Client: The target is a DUF6471 domain-containing protein from a Gammaproteobacteria bacterium.

Target sequence: MQTAQKSPPHYVHDPKWATGVSRLIKAHMAATGITYADLSAKLKNLGTSQSPENLRVKINRGNFGAQLFVQLLIVMGKTEINLKELELIVDNVDL

Starting minibinder sequence: MTFKEKLEKMAEKLKKAKESGSKVVQYSLLYAIVDLLRENGLSPKKDPEAAKFVEDLYAAKKEYEKTGNIDKAIEVIEERRAASQ

Predicted starting complex, target first:
Amino acid sequence: MQTAQKSPPHYVHDPKWATGVSRLIKAHMAATGITYADLSAKLKNLGTSQSPENLRVKINRGNFGAQLFVQLLIVMGKTEINLKELELIVDNVDL
Amino acid sequence: MTFKEKLEKMAEKLKKAKESGSKVVQYSLLYAIVDLLRENGLSPKKDPEAAKFVEDLYAAKKEYEKTGNIDKAIEVIEERRAASQ
Repeated sequence: MQTAQKSPPHYVHDPKWATGVSRLIKAHMAATGITYADLSAKLKNLGTSQSPENLRVKINRGNFGAQLFVQLLIVMGKTEINLKELELIVDNVDL
Repeated sequence: MTFKEKLEKMAEKLKKAKESGSKVVQYSLLYAIVDLLRENGLSPKKDPEAAKFVEDLYAAKKEYEKTGNIDKAIEVIEERRAASQ
């Protein structure tokens, strides 16, 4: 049921990276004190309509597109991404 | 790896993340520990020891949010590791 819109027949699905992205976003939310309701309201200011419930599901699954990923970081006040931190978070999934 | 061994590794990684100062990695490890319980079949709804651990970890997370000091979370994890068989 959770298919990509135009699912390409040949792309990598990796639960490890989905979990890593989920933990990254939740870690940033925790570090800034931003709730799912706050994210929803802030995304609306960018023209993106996502309920707090939908965001919770998407963020917990870690399976959302690059556009939403960038918007989430922007509304949490992030002006840069530390890819070393993301890589470490992903590496830690295999515990 | 056993649950006890996984907790030991988690504590080590959290200490390293404290040393590096990365709050994002520290928070991500706290979330990883909750996931670890589920992956090892330790449901807080069914296991009072798991419920106590989650409660203590949540309190340590709140303290970390307030003070920036992750030491209580490390202590909670190590106490649970020591109690594990």

Consultant: The structures and binding outcomes here are all computed predictions, with no experimental measurements behind them.

Client: Does p.Ala32Trp reduce the binder's predicted affinity for the target?

Consultant: Yes, it reduces it sharply. Ala32, in the binder's second helix, only grazes the target's Arg23, and with tryptophan there the complex has no reliable predicted arrangement. The large indole ring probably needs more room than the site offers. The starting design remains the parent sequence.

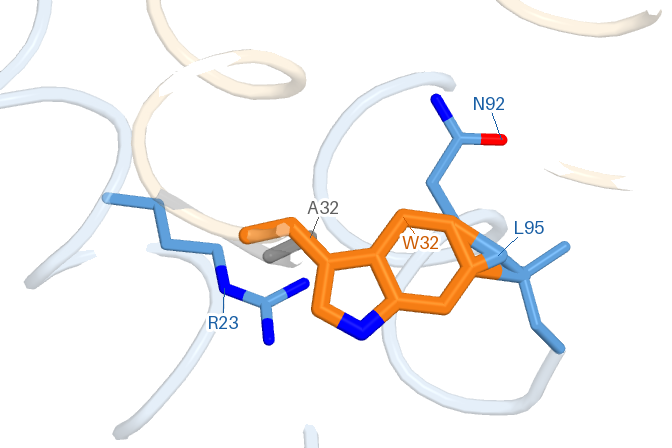
The binder's p.Ala32Trp near target Arg23, Asn92 and Leu95, with the old side chain in gray, the new one in orange and target residues in blue. In every panel, a dashed line is a polar contact in that particular model; a bond that most other predictions lack is treated as absent in the text.

Client: Does the p.Ser28Tyr variant lose predicted affinity?

Consultant: Yes, a great deal is lost. The binder's Ser28, also in the second helix, rests against target Ile89. With tyrosine, the binder finds no convincing placement on the target. I infer that the helices approach too closely here to admit a ring, and the replacement is dropped.

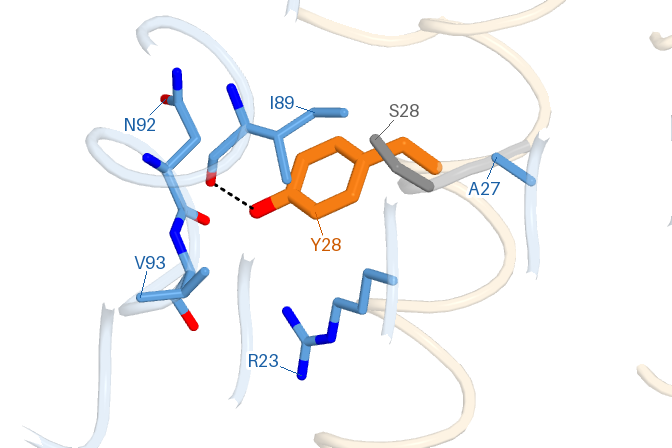
The binder's p.Ser28Tyr with target Arg23, Ala27, Ile89, Asn92 and Val93.

Client: Up, down, or flat: predicted binding after p.Lys16Ile?

Consultant: Up, by a wide margin. Lys16, in the binder's first helix, has no lasting contact with the target, whereas isoleucine brushes target Leu88 and Asn92. Such light contact hardly explains so large a gain, though a nonpolar side chain plausibly suits the neighborhood of Leu88 better than a charged one. This variant becomes the parent sequence.

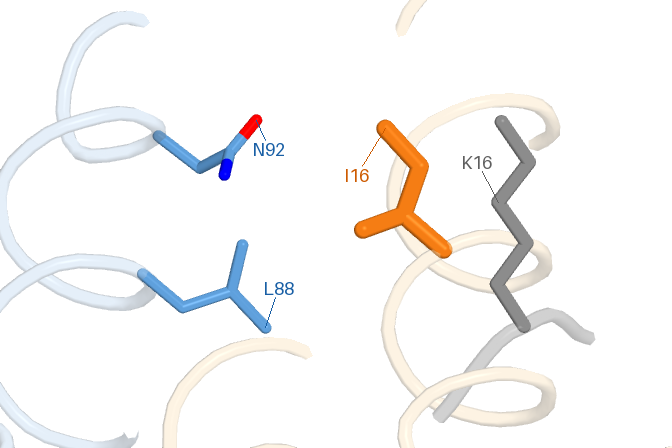
The binder's p.Lys16Ile beside target Leu88 and Asn92.

Client: Does p.Val24Ile reduce the modelled affinity?

Consultant: No, it raises it. Val24, early in the binder's second helix, lies against target His28 and Glu85. Isoleucine keeps both contacts and also reaches target Ala27. It has valine's branched shape with one more carbon, which seems to fill spare room without disturbing the fit. The parent sequence now carries Ile16 and Ile24.

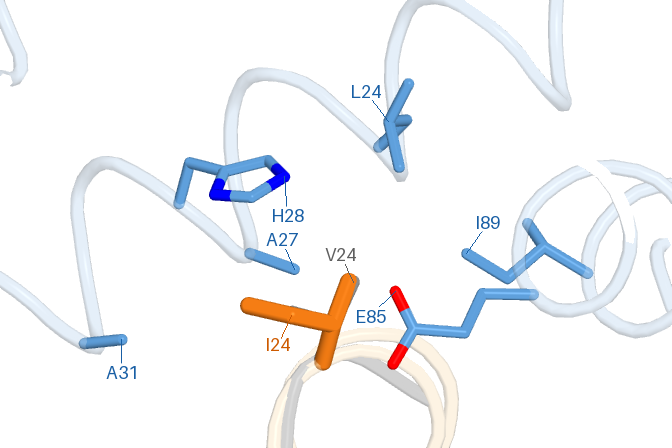
The binder's p.Val24Ile among target Leu24, Ala27, His28, Ala31, Glu85 and Ile89.

Client: Does the p.Ile24Phe variant lose affinity in the predictions?

Consultant: Yes, and the loss is large. Of isoleucine's partners on the target, phenylalanine keeps His28 but gives up Ala27 and Glu85. Farther away, the binder's Lys9 loses its salt bridge and hydrogen bond to target Asp94, and the binder's Ile33 comes off target Leu95. This suggests that the rigid ring fits poorly and shifts the whole binder. Ile24 stays.

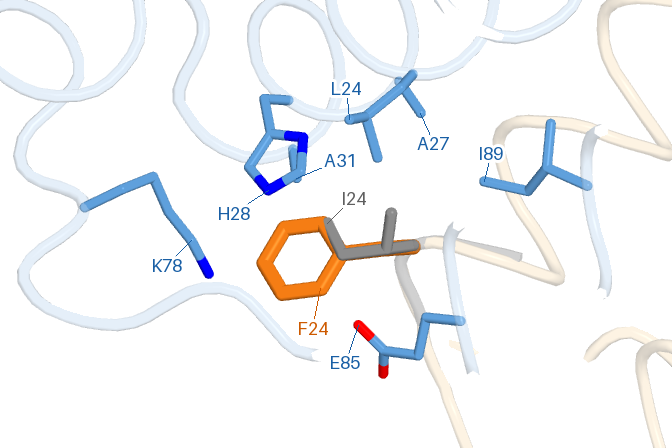
The binder's p.Ile24Phe among target Leu24, Ala27, His28, Ala31, Lys78, Glu85 and Ile89.

Client: Up, down, or flat: computed binding after p.Lys6Arg?

Consultant: Essentially flat. Lys6, in the binder's first helix, has no regular partner on the target. Arginine adds a hydrogen bond to the backbone of Leu95, the last residue of the target sequence. A bond at a chain end, probably mobile and exposed to water, may be worth little. The parent sequence keeps Lys6.

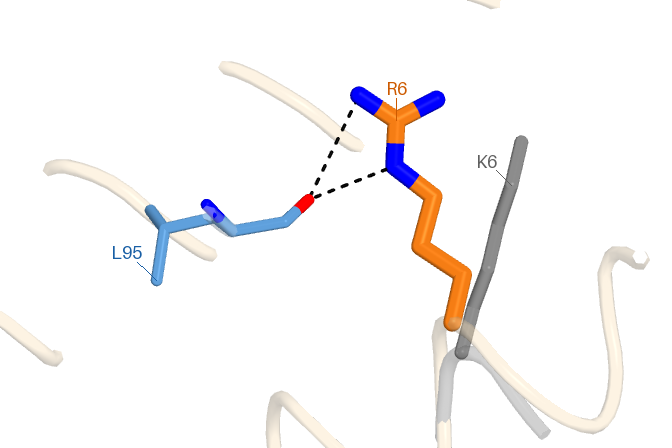
The binder's p.Lys6Arg near target Leu95.

Client: Does p.Lys9Leu reduce the expected affinity?

Consultant: Yes, it reduces it. From the binder's first helix, Lys9 forms a salt bridge with target Asp94, donates a hydrogen bond to that residue's backbone and leans on target Leu95. Leucine preserves only the Leu95 contact. It can stand in for lysine's hydrocarbon stem but not its charged tip, which likely accounts for the loss. Lys9 is retained.

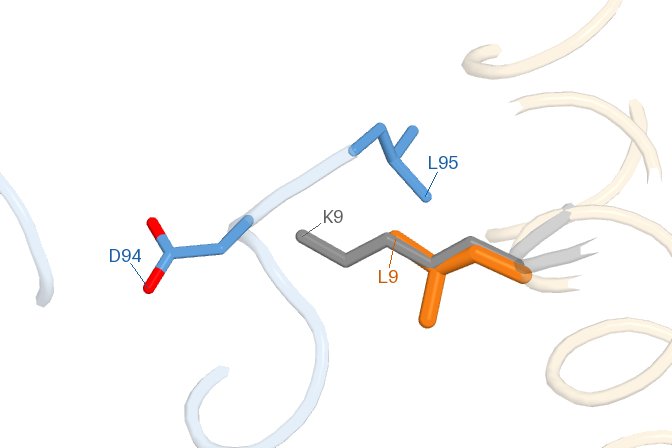
The binder's p.Lys9Leu beside target Asp94 and Leu95.

Client: Does the p.Ser28Leu variant lose predicted affinity?

Consultant: Yes, it falls steeply. The parent sequence has serine against target Ile89, while the leucine variant yields no trustworthy model of the complex. Leucine would ordinarily be a good partner for isoleucine, so its result, together with tyrosine's, points to a lack of space. The replacement is not kept.

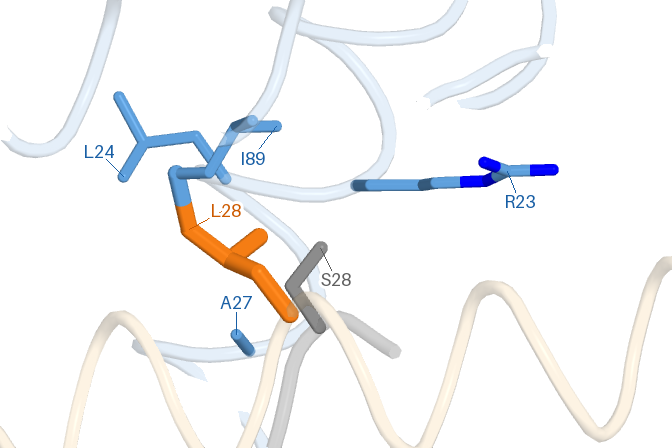
The binder's p.Ser28Leu with target Arg23, Leu24, Ala27 and Ile89.

Client: Up, down, or flat: modelled binding after p.Ile16Glu?

Consultant: Far down. In the current parent sequence, Ile16 sits against target Leu88. Glutamate holds no consistent contact with the target, and the salt bridge from binder Lys9 to target Asp94 also disappears. Lysine and glutamate both fare much worse than isoleucine here, so the position appears to call for a nonpolar group over a charge of either sign. Ile16 stays.

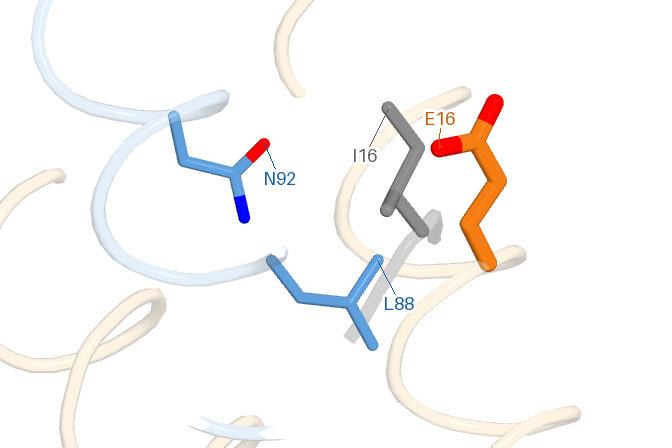
The binder's p.Ile16Glu beside target Leu88 and Asn92.

Client: Does p.Ser28Ala reduce the computed affinity?

Consultant: No, it raises it. Alanine keeps serine's contact with target Ile89 and adds one with target Arg23. A hydroxyl in a tight, largely nonpolar spot can be costly to strip of water, and alanine avoids that cost without the bulk of leucine or tyrosine. The site therefore seems to prefer a side chain that is both small and nonpolar. Ala28 joins Ile16 and Ile24 in the parent sequence.

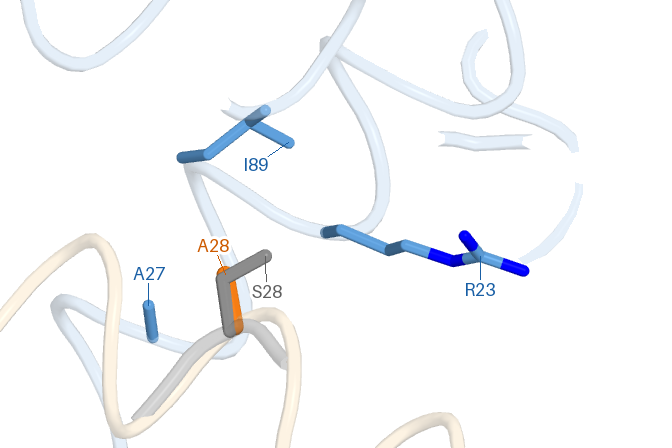
The binder's p.Ser28Ala with target Arg23, Ala27 and Ile89.

Client: With Ala28 in place, does the p.Lys6Arg variant lose predicted affinity?

Consultant: No, affinity is about preserved. As before, the binder's lysine does not engage the target, and arginine forms a hydrogen bond to the backbone of target Leu95. That bond brings no clear benefit in either background, so Lys6 remains.

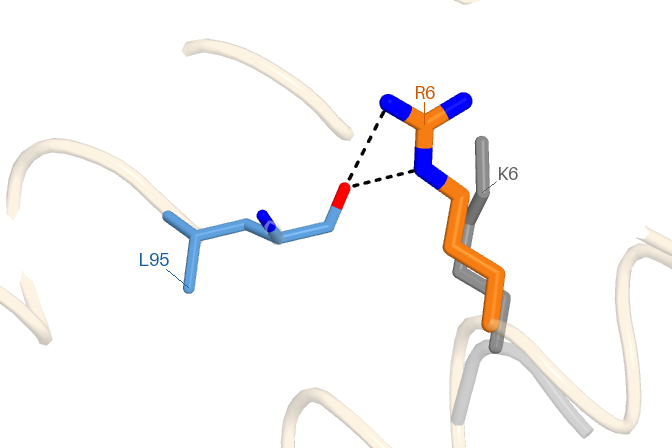
The binder's p.Lys6Arg and target Leu95.

Client: Up, down, or flat: expected binding after p.Ile70Leu?

Consultant: Roughly flat. Position 70 is in the binder's fourth helix, where neither isoleucine nor leucine makes sustained contact with the target. Exchanging similar nonpolar side chains away from the interface presumably leaves the binding face as it is. The parent sequence is unchanged.

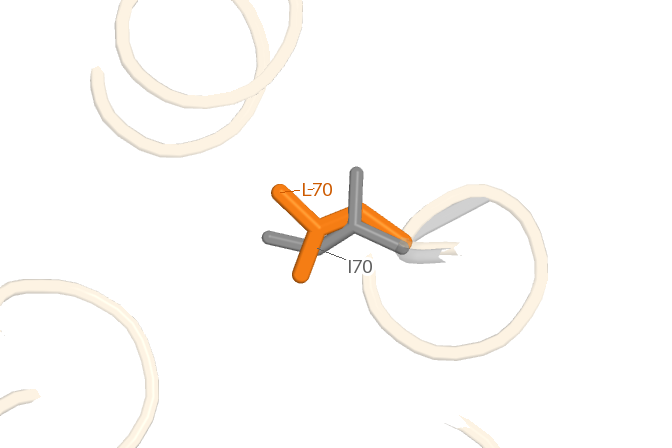
The binder's p.Ile70Leu, with no target residue close enough to be drawn.

Client: Does p.Leu36Val reduce the predicted affinity?

Consultant: No, it leaves it about as is. Leu36, in the binder's second helix, meets target Leu95, and the shorter valine still does. Either seems to supply enough nonpolar surface for that contact. With no clear gain, the parent sequence keeps Leu36.

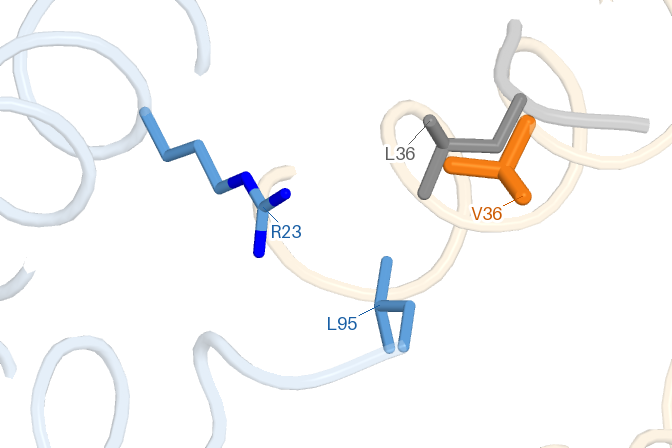
The binder's p.Leu36Val near target Arg23 and Leu95.

Client: Does the p.Asp35Glu variant lose modelled affinity?

Consultant: No, it holds at much the same level. Asp35, in the binder's second helix, has no stable partner on the target, while the longer glutamate reaches target Lys26 and forms a salt bridge. Competition from water and the cost of restraining two flexible side chains may cancel the attraction. The replacement is not carried forward.

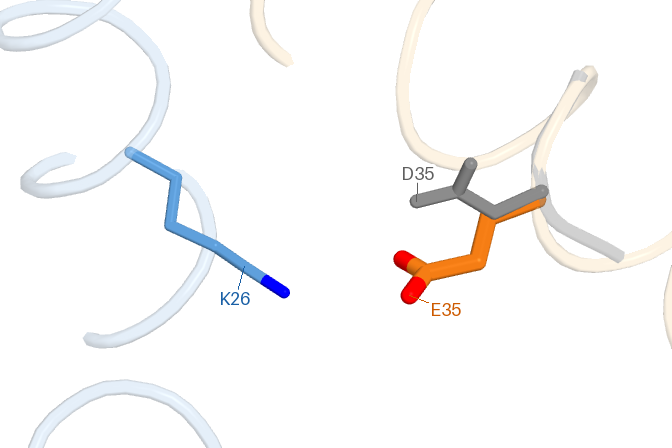
The binder's p.Asp35Glu beside target Lys26.

Client: Up, down, or flat: predicted binding after p.Lys66Arg?

Consultant: Flat, or close to it. Position 66 lies in the binder's third helix, and neither lysine nor arginine engages the target from there. The positive charge is conserved too, so there is little reason to expect a difference. Lys66 stays.

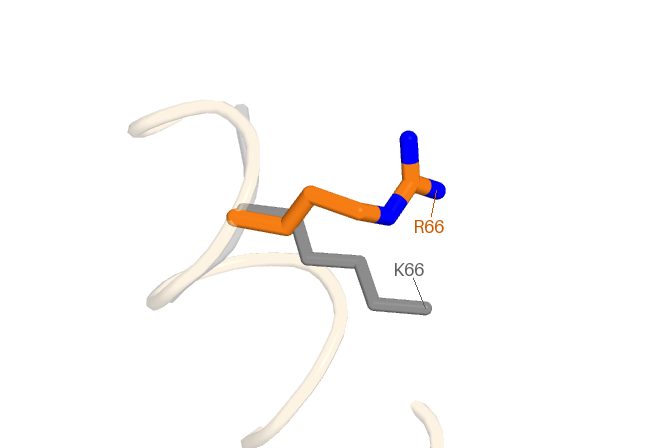
The binder's p.Lys66Arg, with no target residue near enough to show.

Client: Does p.Val54Leu reduce the computed affinity?

Consultant: No, it leaves it about the same. Val54, also in the binder's third helix, stays clear of the target, as does the leucine that replaces it. The binder apparently accommodates the extra carbon without consequence for the interface, and the parent sequence keeps valine.

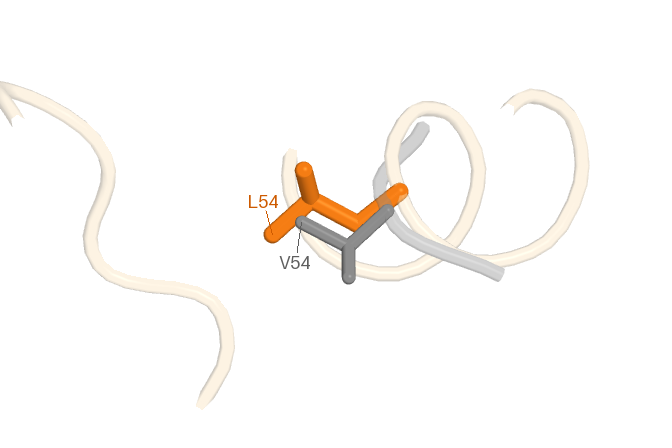
The binder's p.Val54Leu, with no target residue in drawing range.

Client: Which design comes out best overall?

Consultant: The one carrying p.Lys16Ile/p.Val24Ile/p.Ser28Ala. It is predicted to bind far better than the starting design, and its interface is modelled with confidence.

Final minibinder sequence: MTFKEKLEKMAEKLKIAKESGSKIVQYALLYAIVDLLRENGLSPKKDPEAAKFVEDLYAAKKEYEKTGNIDKAIEVIEERRAASQ

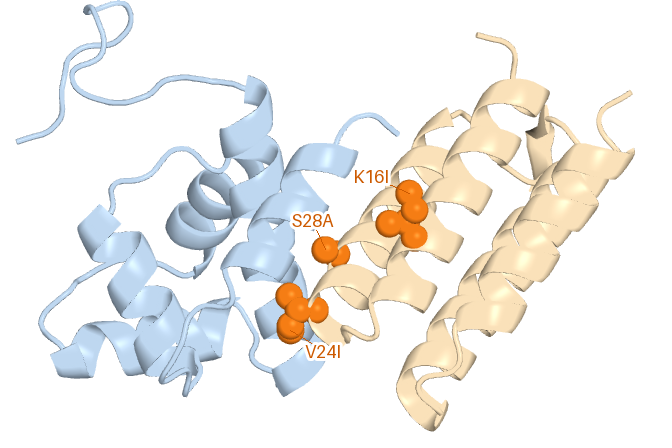
The whole final complex, with the target in pale blue, the binder in pale orange and the side chains that differ from the start as orange spheres.

Client: What does this target want from a binder?

Consultant: The predictions favor a close, mostly nonpolar fit between the binder's first two helices and two target stretches, Arg23 to Ala31 and Glu85 to Leu95. Binder position 16 does best with a nonpolar side chain, isoleucine, against target Leu88. Position 24 suits a medium, branched one, again isoleucine, that meets target Ala27, His28 and Glu85 together. Positions 28 and 32 favor small side chains, with alanine facing target Ile89 and Arg23 from the former and Arg23 from the latter. At position 9, lysine supplies a positive charge for target Asp94.

Other contacts complete the modelled interface, though no variant tests them. The binder's Ser22 and Lys13 form hydrogen bonds to target Glu85 and Asn92, respectively. Binder Val25 lies against target Glu85 and Leu88, and binder Leu29 against Asn92. The binder's Tyr27 covers target Ala27, Ala30 and Ala31, with its Tyr31 also touching Ala30. Target Leu95 is flanked by the binder's Met10, Lys13 and Ile33, along with Lys9 and Leu36, where valine serves about as well.

The predictions argue against bulk at binder positions 28 and 32, phenylalanine at 24, a charge at 16 and trading Lys9 for leucine. Extra polar contacts from positions 6 and 35, and conservative replacements in the third and fourth helices, bring no clear predicted gain.